# Nanobody mutations at the surface of endoribonuclease YbeY

The landmark of this site on endoribonuclease YbeY, here from an unclassified member of the candidate division Zixibacteria, is a helical phenylalanine that the nanobody surrounds with hydrophobic side chains. All structures and outcomes below are computed predictions, plausible but never checked by measurement.

Target sequence: MQVNIFSDSDRRIPRKKIRELISLIEEEEEPPDSTINIIFVRDRKIALLNRNYRGKSGVTDVLSFNIDNEPGESNIFGEIYISTDTAARNAAIFKIGFHKEILHLCCHGLLHLLGYDHEKDDDAEIMEARERQYLGGVE

Starting nanobody: QLQLVESGGGLVQAGGSLRLSCTASGSTNIMGWFRQGPGKEREFVAMIRSRWFSTYYADSVKGRFTISRDNAKNTLYLQMNSLKSEDTAVYYCAAIDAEDLSKVVWGKGTRVTVSS

A model of the two together, with the target as the first chain:
């Protein structure tokens, strides 16, 4: 799995730790051999995406989109958008550390692309347990 | 407009236990407890992610306090065990509104007094 990391934010992004996290997840979950784009944006951009693709107003922390490619086209498995503004606010308020919050959002976004969800309580517990496992592996 | 209502504060002897509750009027992304002791700045106590169940605690309360959440009741709990006089404070519930993550909402607080 190829990982591309893009950022239009002034904040430093823990790129090395993100790649380590994704390698741990790839080893266990065995995703398709494809590309994932992780895009770090500001609140304004993620609010626009949230409205355009989810029909919701306001800022969110992470959005994940699975990509349906045509045969023979670029093989992008999905895209993960993360607001660095929201991550920084959460980190400052709740004393989580900015890089730790970024890693958590990356993990959450990737598990969603892999088909995990948290609509039912049982599914949420499974997803949270996996998040704890992977995030613990890069501490 | 998200509102938070705390309850469960009171007078308790050192070494005792108390459970605080905070009910939210709407969906939340993150909830947490903060406290302000006499003559001190407001300080972080604990937080929980509403759907992800990840928790973090201040070092001063680790092993003694447990944060939890009942998503069906939209209610946050703080179980406080082995209470010390230093835990005397007004305890505030805080939340990030799931519909507007740019803003933090605060409750009015509930007082906890730990006596010797």
């Amino acid at each position: 799995m190829q990982v591309n990391i893009f950022s239009d934010s002034d904040r430093r992004i823990p790129r090395k730790k993100i790649r380590e996290l994704i390698s741990l997840i790839e080893e266990e979950e065995e995703p398709p051999d494809s590309t994932i784009n992780i895009i770090f944006v500001r609140d304004r951009k993620i609010a626009l995406l949230n409205r355009n693709y989810r029909g919701k107003s306001g800022v969110t922390d992470v959005l994940s989109f699975n990509i349906d490619n045509e045969p023979g086209e670029s093989n992008i498995f999905g895209e993960i958008y993360i607001s660095t503004d929201t991550a920084a606010r959460n980190a400052a308020i709740f004393k989580i550390g900015f890089h730790k919050e970024i890693l958590h959002l990356c993990c959450h976004g990737l598990l969603h692309l892999l088909g995990y969800d948290h609509e039912k309580d049982d599914d949420a517990e499974i997803m949270e347990a996996r998040e704890r496992q992977y995030l613990g592996g890069v501490e | 407009q998200l509102q938070l209502v705390e309850s469960g504060g009171g007078l308790v002897q050192a070494g005792g236990s108390l459970r605080l509750s905070c009910t939210a009027s709407g969906s939340t992304n993150i909830m947490g407890w903060f406290r302000q002791g006499p003559g001190k700045e407001r300080e972080f106590v604990a937080m929980i992610r509403s759907r992800w169940f990840s928790t973090y605690y201040a070092d001063s309360v680790k092993g003694r306090f447990t944060i939890s959440r009942d998503n069906a009741k939209n209610t946050l709990y703080l179980q406080m065990n082995s209470l010390k006089s230093e835990d005397t404070a007004v305890y505030y519930c805080a939340a990030i509104d799931a519909e507007d993550l740019s803003k933090v909402v605060w409750g009015k607080g509930t007082r906890v007094t730990v006596s010797s």

Numbering is sequential along each chain, with no antibody scheme applied. The phenylalanine is target F94, and binder I30, F34, F44, M47 and I96 lie against it. Each variant is built on and compared with the template, meaning the best design so far.

## 1. I30->R/L101->G

Binder I30 rests against target N90 and F94. Binder L101 sits among target V59, T60, D61 and T86, and its backbone hydrogen bonds to R89. When both mutations enter the template, predicted binding declines sharply, so neither is kept.

No reliable bound arrangement emerges. Arginine brings a charge beside a hydrophobic patch, while glycine removes a well-packed side chain, and either could be responsible.

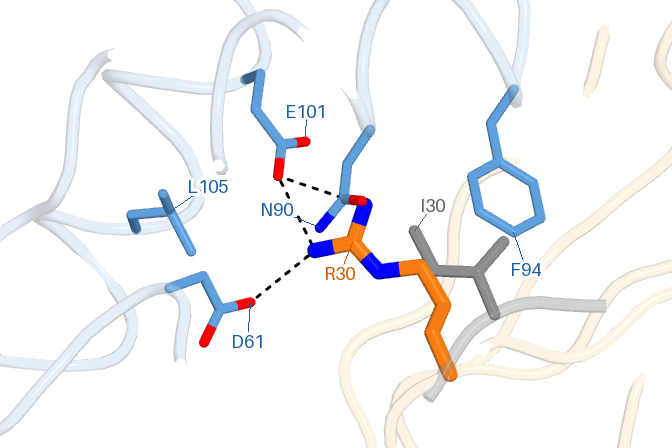
I30->R near target D61, N90 and F94, with the old side chain gray, the new one orange and target residues blue. In every panel, a dashed line is a polar contact in that particular model; the text follows the consensus of the predictions, so the two can differ.

## 2. S102->G

Binder S102, in CDR3, only grazes target R89. With glycine here, the nanobody likely ranks below the template as a binder, and serine stays.

The variant cannot be placed on the target with confidence. So slight a contact hardly explains the loss, but glycine may loosen the loop that presents binder L101.

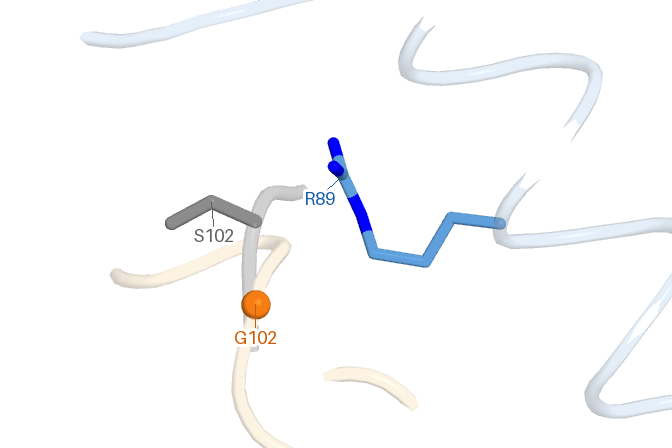
S102->G beside target R89.

## 3. M47->Y/W52->G

Binder M47 lies against target F94 and I96, while binder W52 contacts target H104 and H108 and hydrogen bonds to the latter. If the binder takes both mutations, the complex is predicted to form about as readily, and the template stands.

Y47 keeps methionine's partners, and G52 just brushes target E128 and E131. Binder R51 gains a salt bridge to target D61 and contact with H108, and binder D100 meets target G58. Binder Y56 loses target I96, and binder L101 loses target V59. These gains and losses may cancel.

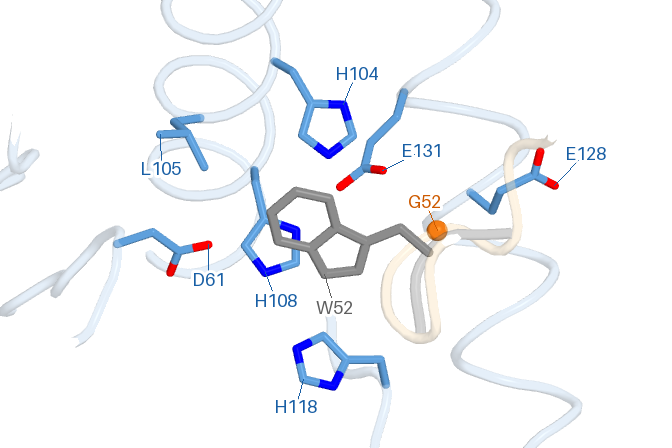
W52->G among target H104, H108, E128 and E131.

## 4. N29->Y

Binder N29, in CDR1, sits at the very edge of target D61 and N90. Note that tyrosine here is expected to leave the complex essentially unchanged, so it is not carried forward.

Y29 hydrogen bonds to both residues and leans on D61, and binder Y56 gains a hydrogen bond to target H104. Exposed polar groups already bond to water, which may be why the new bonds bring no net benefit.

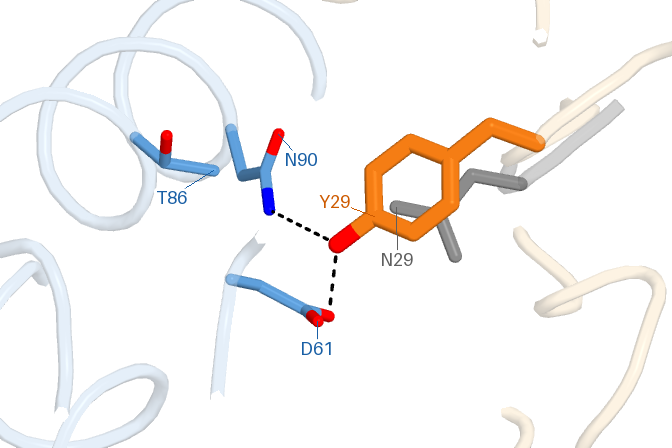
N29->Y with target D61, T86 and N90.

## 5. M47->Y/F53->G

Binder M47 covers target F94 and I96, whereas binder F53 only skims target A124, E125 and E128. When this pair is introduced, predicted binding holds steady, and the template is unchanged.

Y47 again takes over methionine's contacts, G53 has no lasting partner, and binder Y56 loses target I96. The ring at 53 appears dispensable in this setting, and position 47 seems to have room for tyrosine.

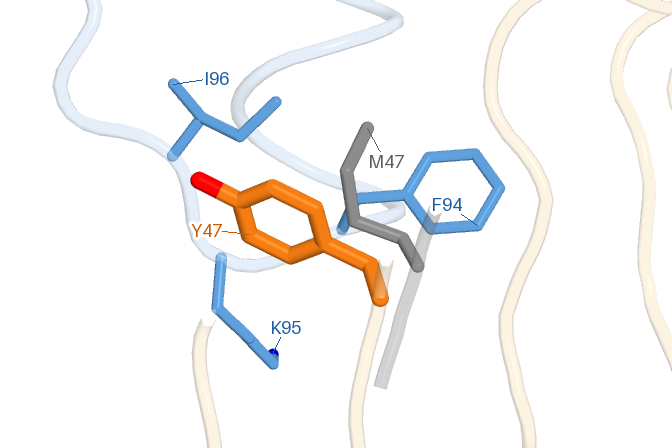
M47->Y next to target F94, K95 and I96.

## 6. S54->F/I96->V

Binder S54 makes only glancing contact with target H104 and E128, and binder I96 presses on target F94. With these mutations, the nanobody likely ranks above the template as a binder, and it becomes the new template.

F54 spreads across target H104, E131, R132 and L135. Binder V96 still meets target F94, and binder D100 now rests on target G58. A ring covering leucine and the aliphatic stems of charged residues is a plausible source of the gain, but neither mutation is tested alone.

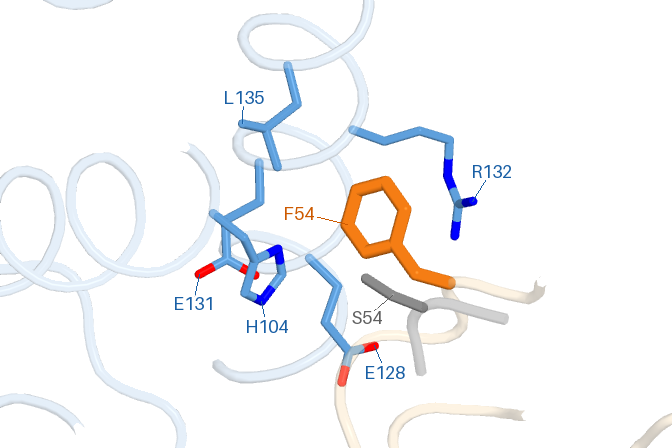
S54->F among target H104, E131, R132 and L135.

## 7. S102->A

In the current template, binder S102 lies against target V59. If it becomes alanine, the modelled complex forms about as readily, so serine is retained.

A102 makes the same contact, suggesting that the hydroxyl contributes little. Alanine restricts the backbone more than glycine does, which fits the flexibility explanation for variant 2.

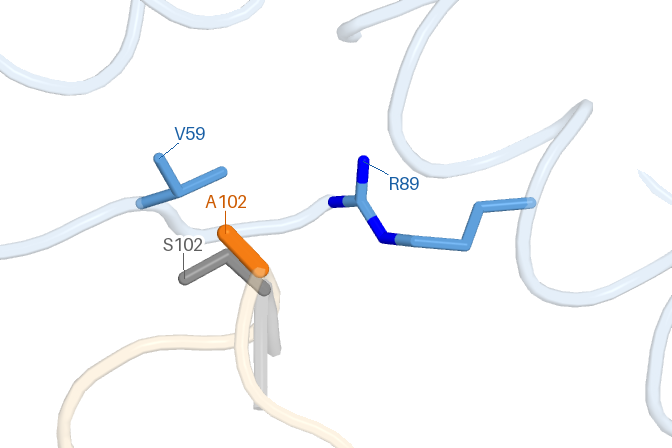
S102->A with target V59 and R89.

## 8. M47->I/A94->F

Binder M47 contacts target F94 and I96, and binder A94 only just reaches target F94. Note that this pair is expected to weaken the complex greatly, and it is dropped.

There is no dependable bound structure to inspect. A phenylalanine at binder position 94 may fill the space the target's ring needs, although branching at 47 could also disturb the patch.

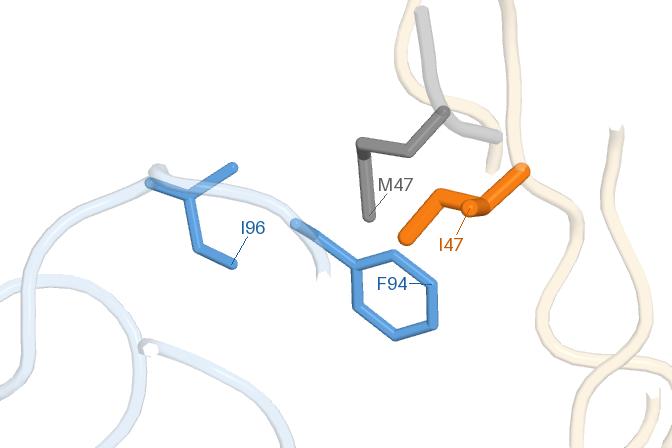
M47->I beside target F94 and I96.

## 9. E99->Y

Binder E99 lightly brushes target loop residues S57 and G58. When tyrosine replaces it, predicted binding declines, and the template keeps glutamate.

Y99 skims the same residues plus target V59 without settling against any of them. The contacts do not explain the decline.

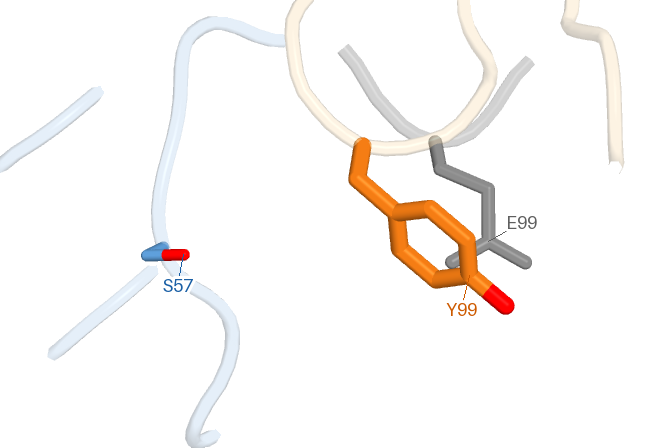
E99->Y near target S57.

## 10. R49->Y/D100->Y

Binder R49 forms a salt bridge with target E101. Binder D100 sits against target G58 and hydrogen bonds to the backbone of V59. With tyrosine at both positions, the nanobody likely ranks far below the template as a binder, and the pair is discarded.

The prediction settles on no convincing complex. Both charged side chains and their polar interactions are replaced together, so this variant alone cannot say which matters more.

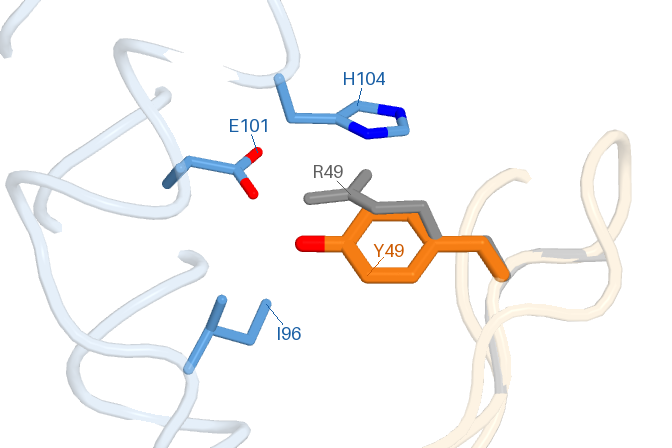
R49->Y with target I96, E101 and H104, the variant overlaid on the template's pose.

## 11. G32->L

Binder G32 is in marginal contact with target F94. If it becomes leucine, the complex is predicted to form far less readily, so glycine stays.

The binder's placement becomes uncertain. Glycine's lack of a side chain probably leaves room for the target's ring, and leucine would crowd either that ring or the binder residues around it.

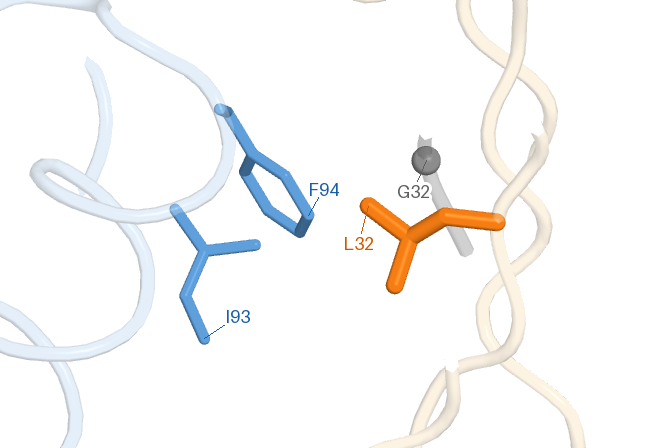
G32->L next to target I93 and F94.

## 12. L101->M/S102->Y

Binder L101 nestles among target V59, T60, D61 and T86 and shares a backbone-to-backbone hydrogen bond with V59, which binder S102 also touches. Note that these mutations are expected to leave the complex about as stable, and they are not adopted.

M101 preserves the backbone bond and the packing with T60, D61 and T86, while Y102 lies against target R89. Methionine seems a fair substitute for leucine, being similarly sized and hydrophobic.

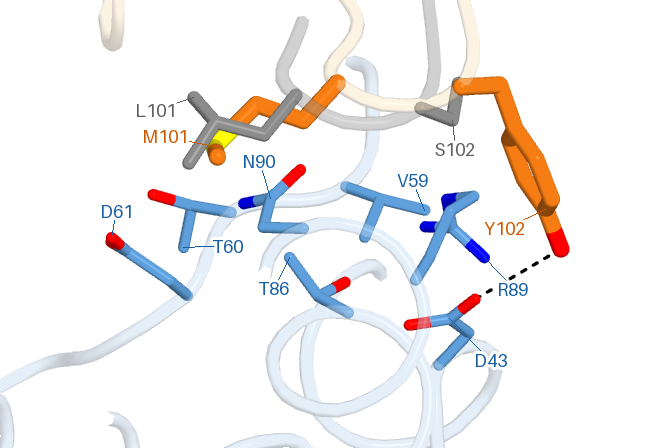
L101->M/S102->Y among target V59, T60, D61, T86 and R89.

## 13. D100->Y

This time binder D100, which touches target G58 and hydrogen bonds to the V59 backbone, changes alone. When tyrosine is introduced, predicted binding falls steeply, and the template stands.

No trustworthy binding geometry is found. A short carboxylate suits a backbone amide, and a bulky ring probably cannot fit the same spot. This mutation alone could account for variant 10.

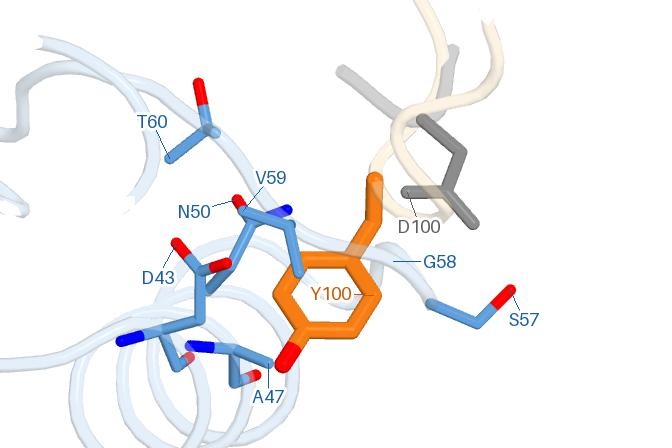
D100->Y near target S57, G58, V59 and T60, the variant overlaid on the template's pose.

## 14. R49->Y/Y56->D

Binder R49 pairs with target E101, while binder Y56 has no persistent contact in this template. With both mutations, the nanobody likely ranks alongside the template as a binder and does not replace it.

Y49 hydrogen bonds to target E101 and leans on target I96. D56 grazes target K95, and binder F53 gains contact with target R132. The salt bridge therefore looks replaceable, at least in this pairing, perhaps because tyrosine still engages the glutamate.

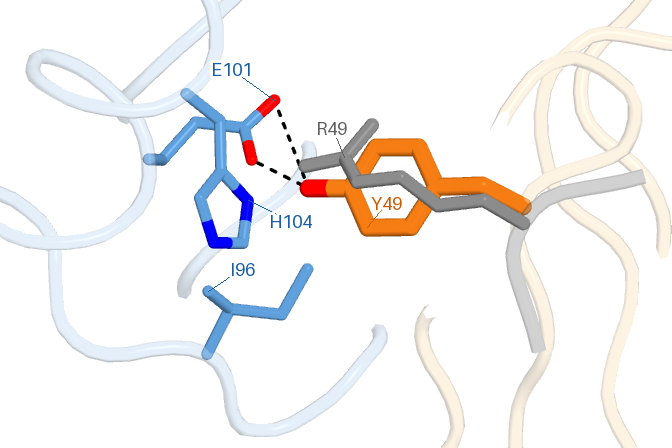
R49->Y beside target I96, E101 and H104.

## 15. R51->Y/D100->Q

Binder R51 only skirts target H118 and A124, and binder D100 holds the target loop at G58 and V59. If both are mutated, the complex is predicted to form less readily, so the pair is set aside.

Y51 makes a backbone hydrogen bond to target H118, as binder T55 does to target R132. However, Q100 has no stable contact, binder L101 loses its backbone bond with target V59, and binder F34 leaves target I93. A looser hold on the target loop is the likely cost.

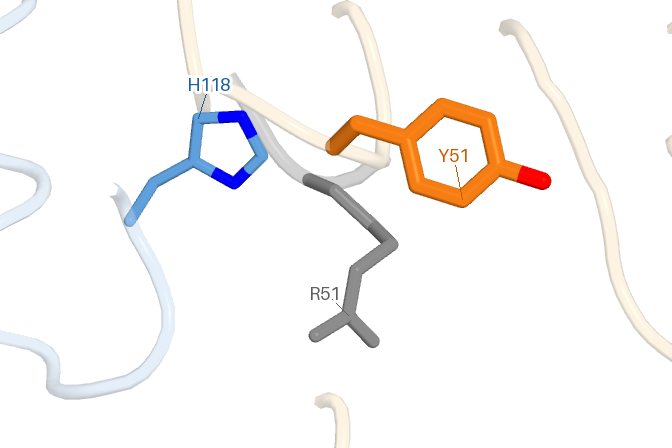
R51->Y near target H118, with the old binder overlaid on the new pose.

## 16. R51->Y

Here binder R51, with its faint contacts to target H118 and A124, is the only residue changed. Note that tyrosine is expected to strengthen the complex, and this variant becomes the template.

Y51 settles against target H118, where a flat ring plausibly packs better than a flexible arginine. The comparison also points to D100->Q as the harmful part of variant 15.

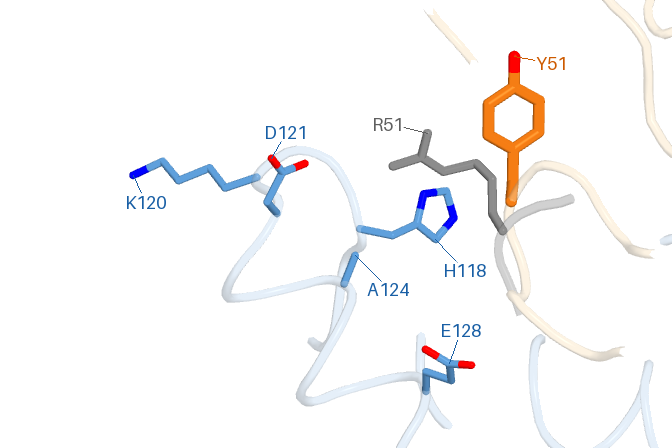
R51->Y among target H118, D121 and A124.

## 17. R49->D/V96->Y

Binder R49 makes its salt bridge to target E101, and binder V96 touches target F94. When these mutations enter the template, predicted binding drops drastically, and both are rejected.

The complex cannot be modelled with confidence. Aspartate would face a like charge on the target, and tyrosine may overfill the space beside target F94. Their effects cannot be separated here.

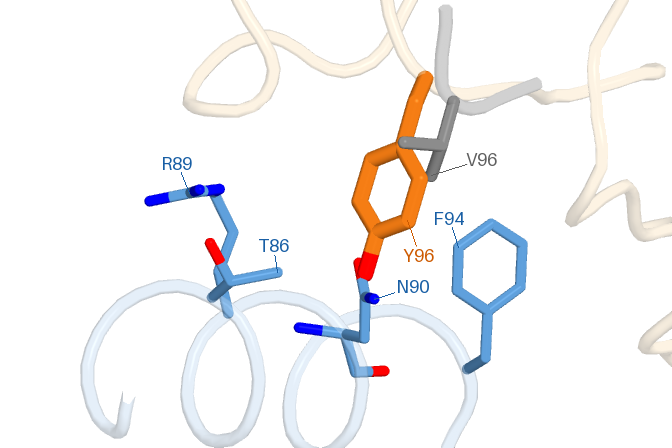
V96->Y with target T86, R89, N90 and F94, the variant overlaid on the template's pose.

## 18. W52->S

Binder W52 now lies against target L105 and H108. With serine in its place, the nanobody likely ranks above the template as a binder, and the mutation is kept.

S52 contacts target E128, which binder F53 gives up. Binder R49 gains packing with target H104, binder Y51 reaches target H108, and binder N71 hydrogen bonds to target D121. Removing the bulky indole may let its neighbours seat more closely. Glycine here brings no net gain in variant 3, but that design also carries M47->Y and lacks Y51 and F54, so the benefit may depend on context or on serine itself.

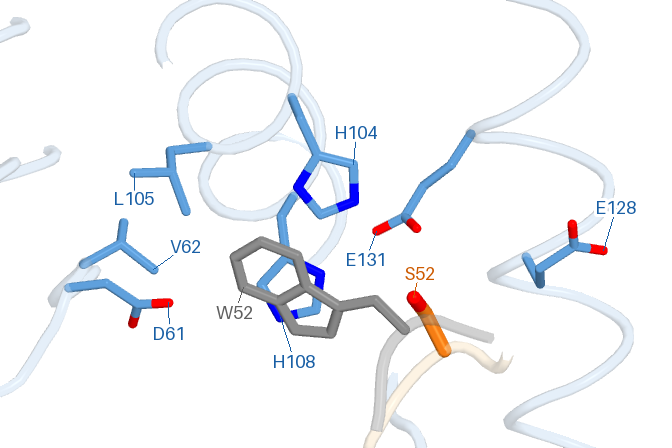
W52->S among target H104, L105, H108 and E128.

## The best design and what the target wants

Best design: QLQLVESGGGLVQAGGSLRLSCTASGSTNIMGWFRQGPGKEREFVAMIRSYSFFTYYADSVKGRFTISRDNAKNTLYLQMNSLKSEDTAVYYCAAVDAEDLSKVVWGKGTRVTVSS

It carries R51->Y/W52->S/S54->F/I96->V and is predicted to bind far better than the starting nanobody, with moderate confidence in the modelled interface.

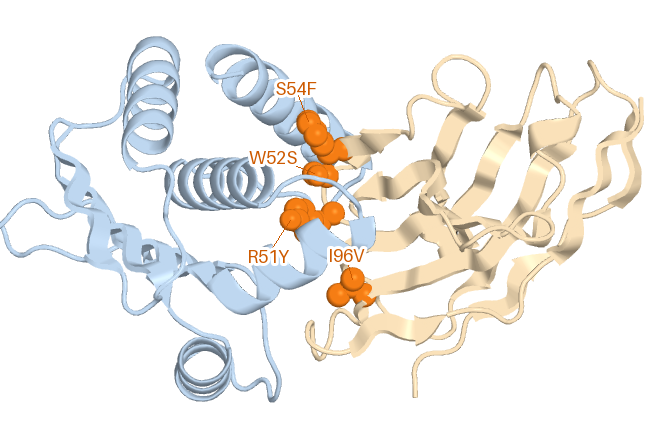
The whole final complex, with the target pale blue, the binder pale orange and side chains that differ from the start as orange spheres.

The predictions favor a hydrophobic cradle around target I93 and F94, built from binder I30, F34, F44, M47, V96 and V104. That cradle appears to need open space, so keep glycine at binder position 32. Be wary of large rings at binder 94 and 96, though those are tested only alongside other mutations.

Along target G58 to D61, the predictions favor aspartate at binder 100, bonding to the backbone, followed by leucine or methionine at 101. Avoid tyrosine or glutamine at 100, tyrosine at 99 and glycine at 102, and probably glycine at 101 too.

Toward the target's histidines and last helix, the favored binder has tyrosine at 51 against target H118, a small serine at 52, and phenylalanine at 54 over target R132 and L135. Binder position 49 appears to want a hydrogen bond donor for target E101, such as arginine or tyrosine, and an acidic side chain there is probably best avoided.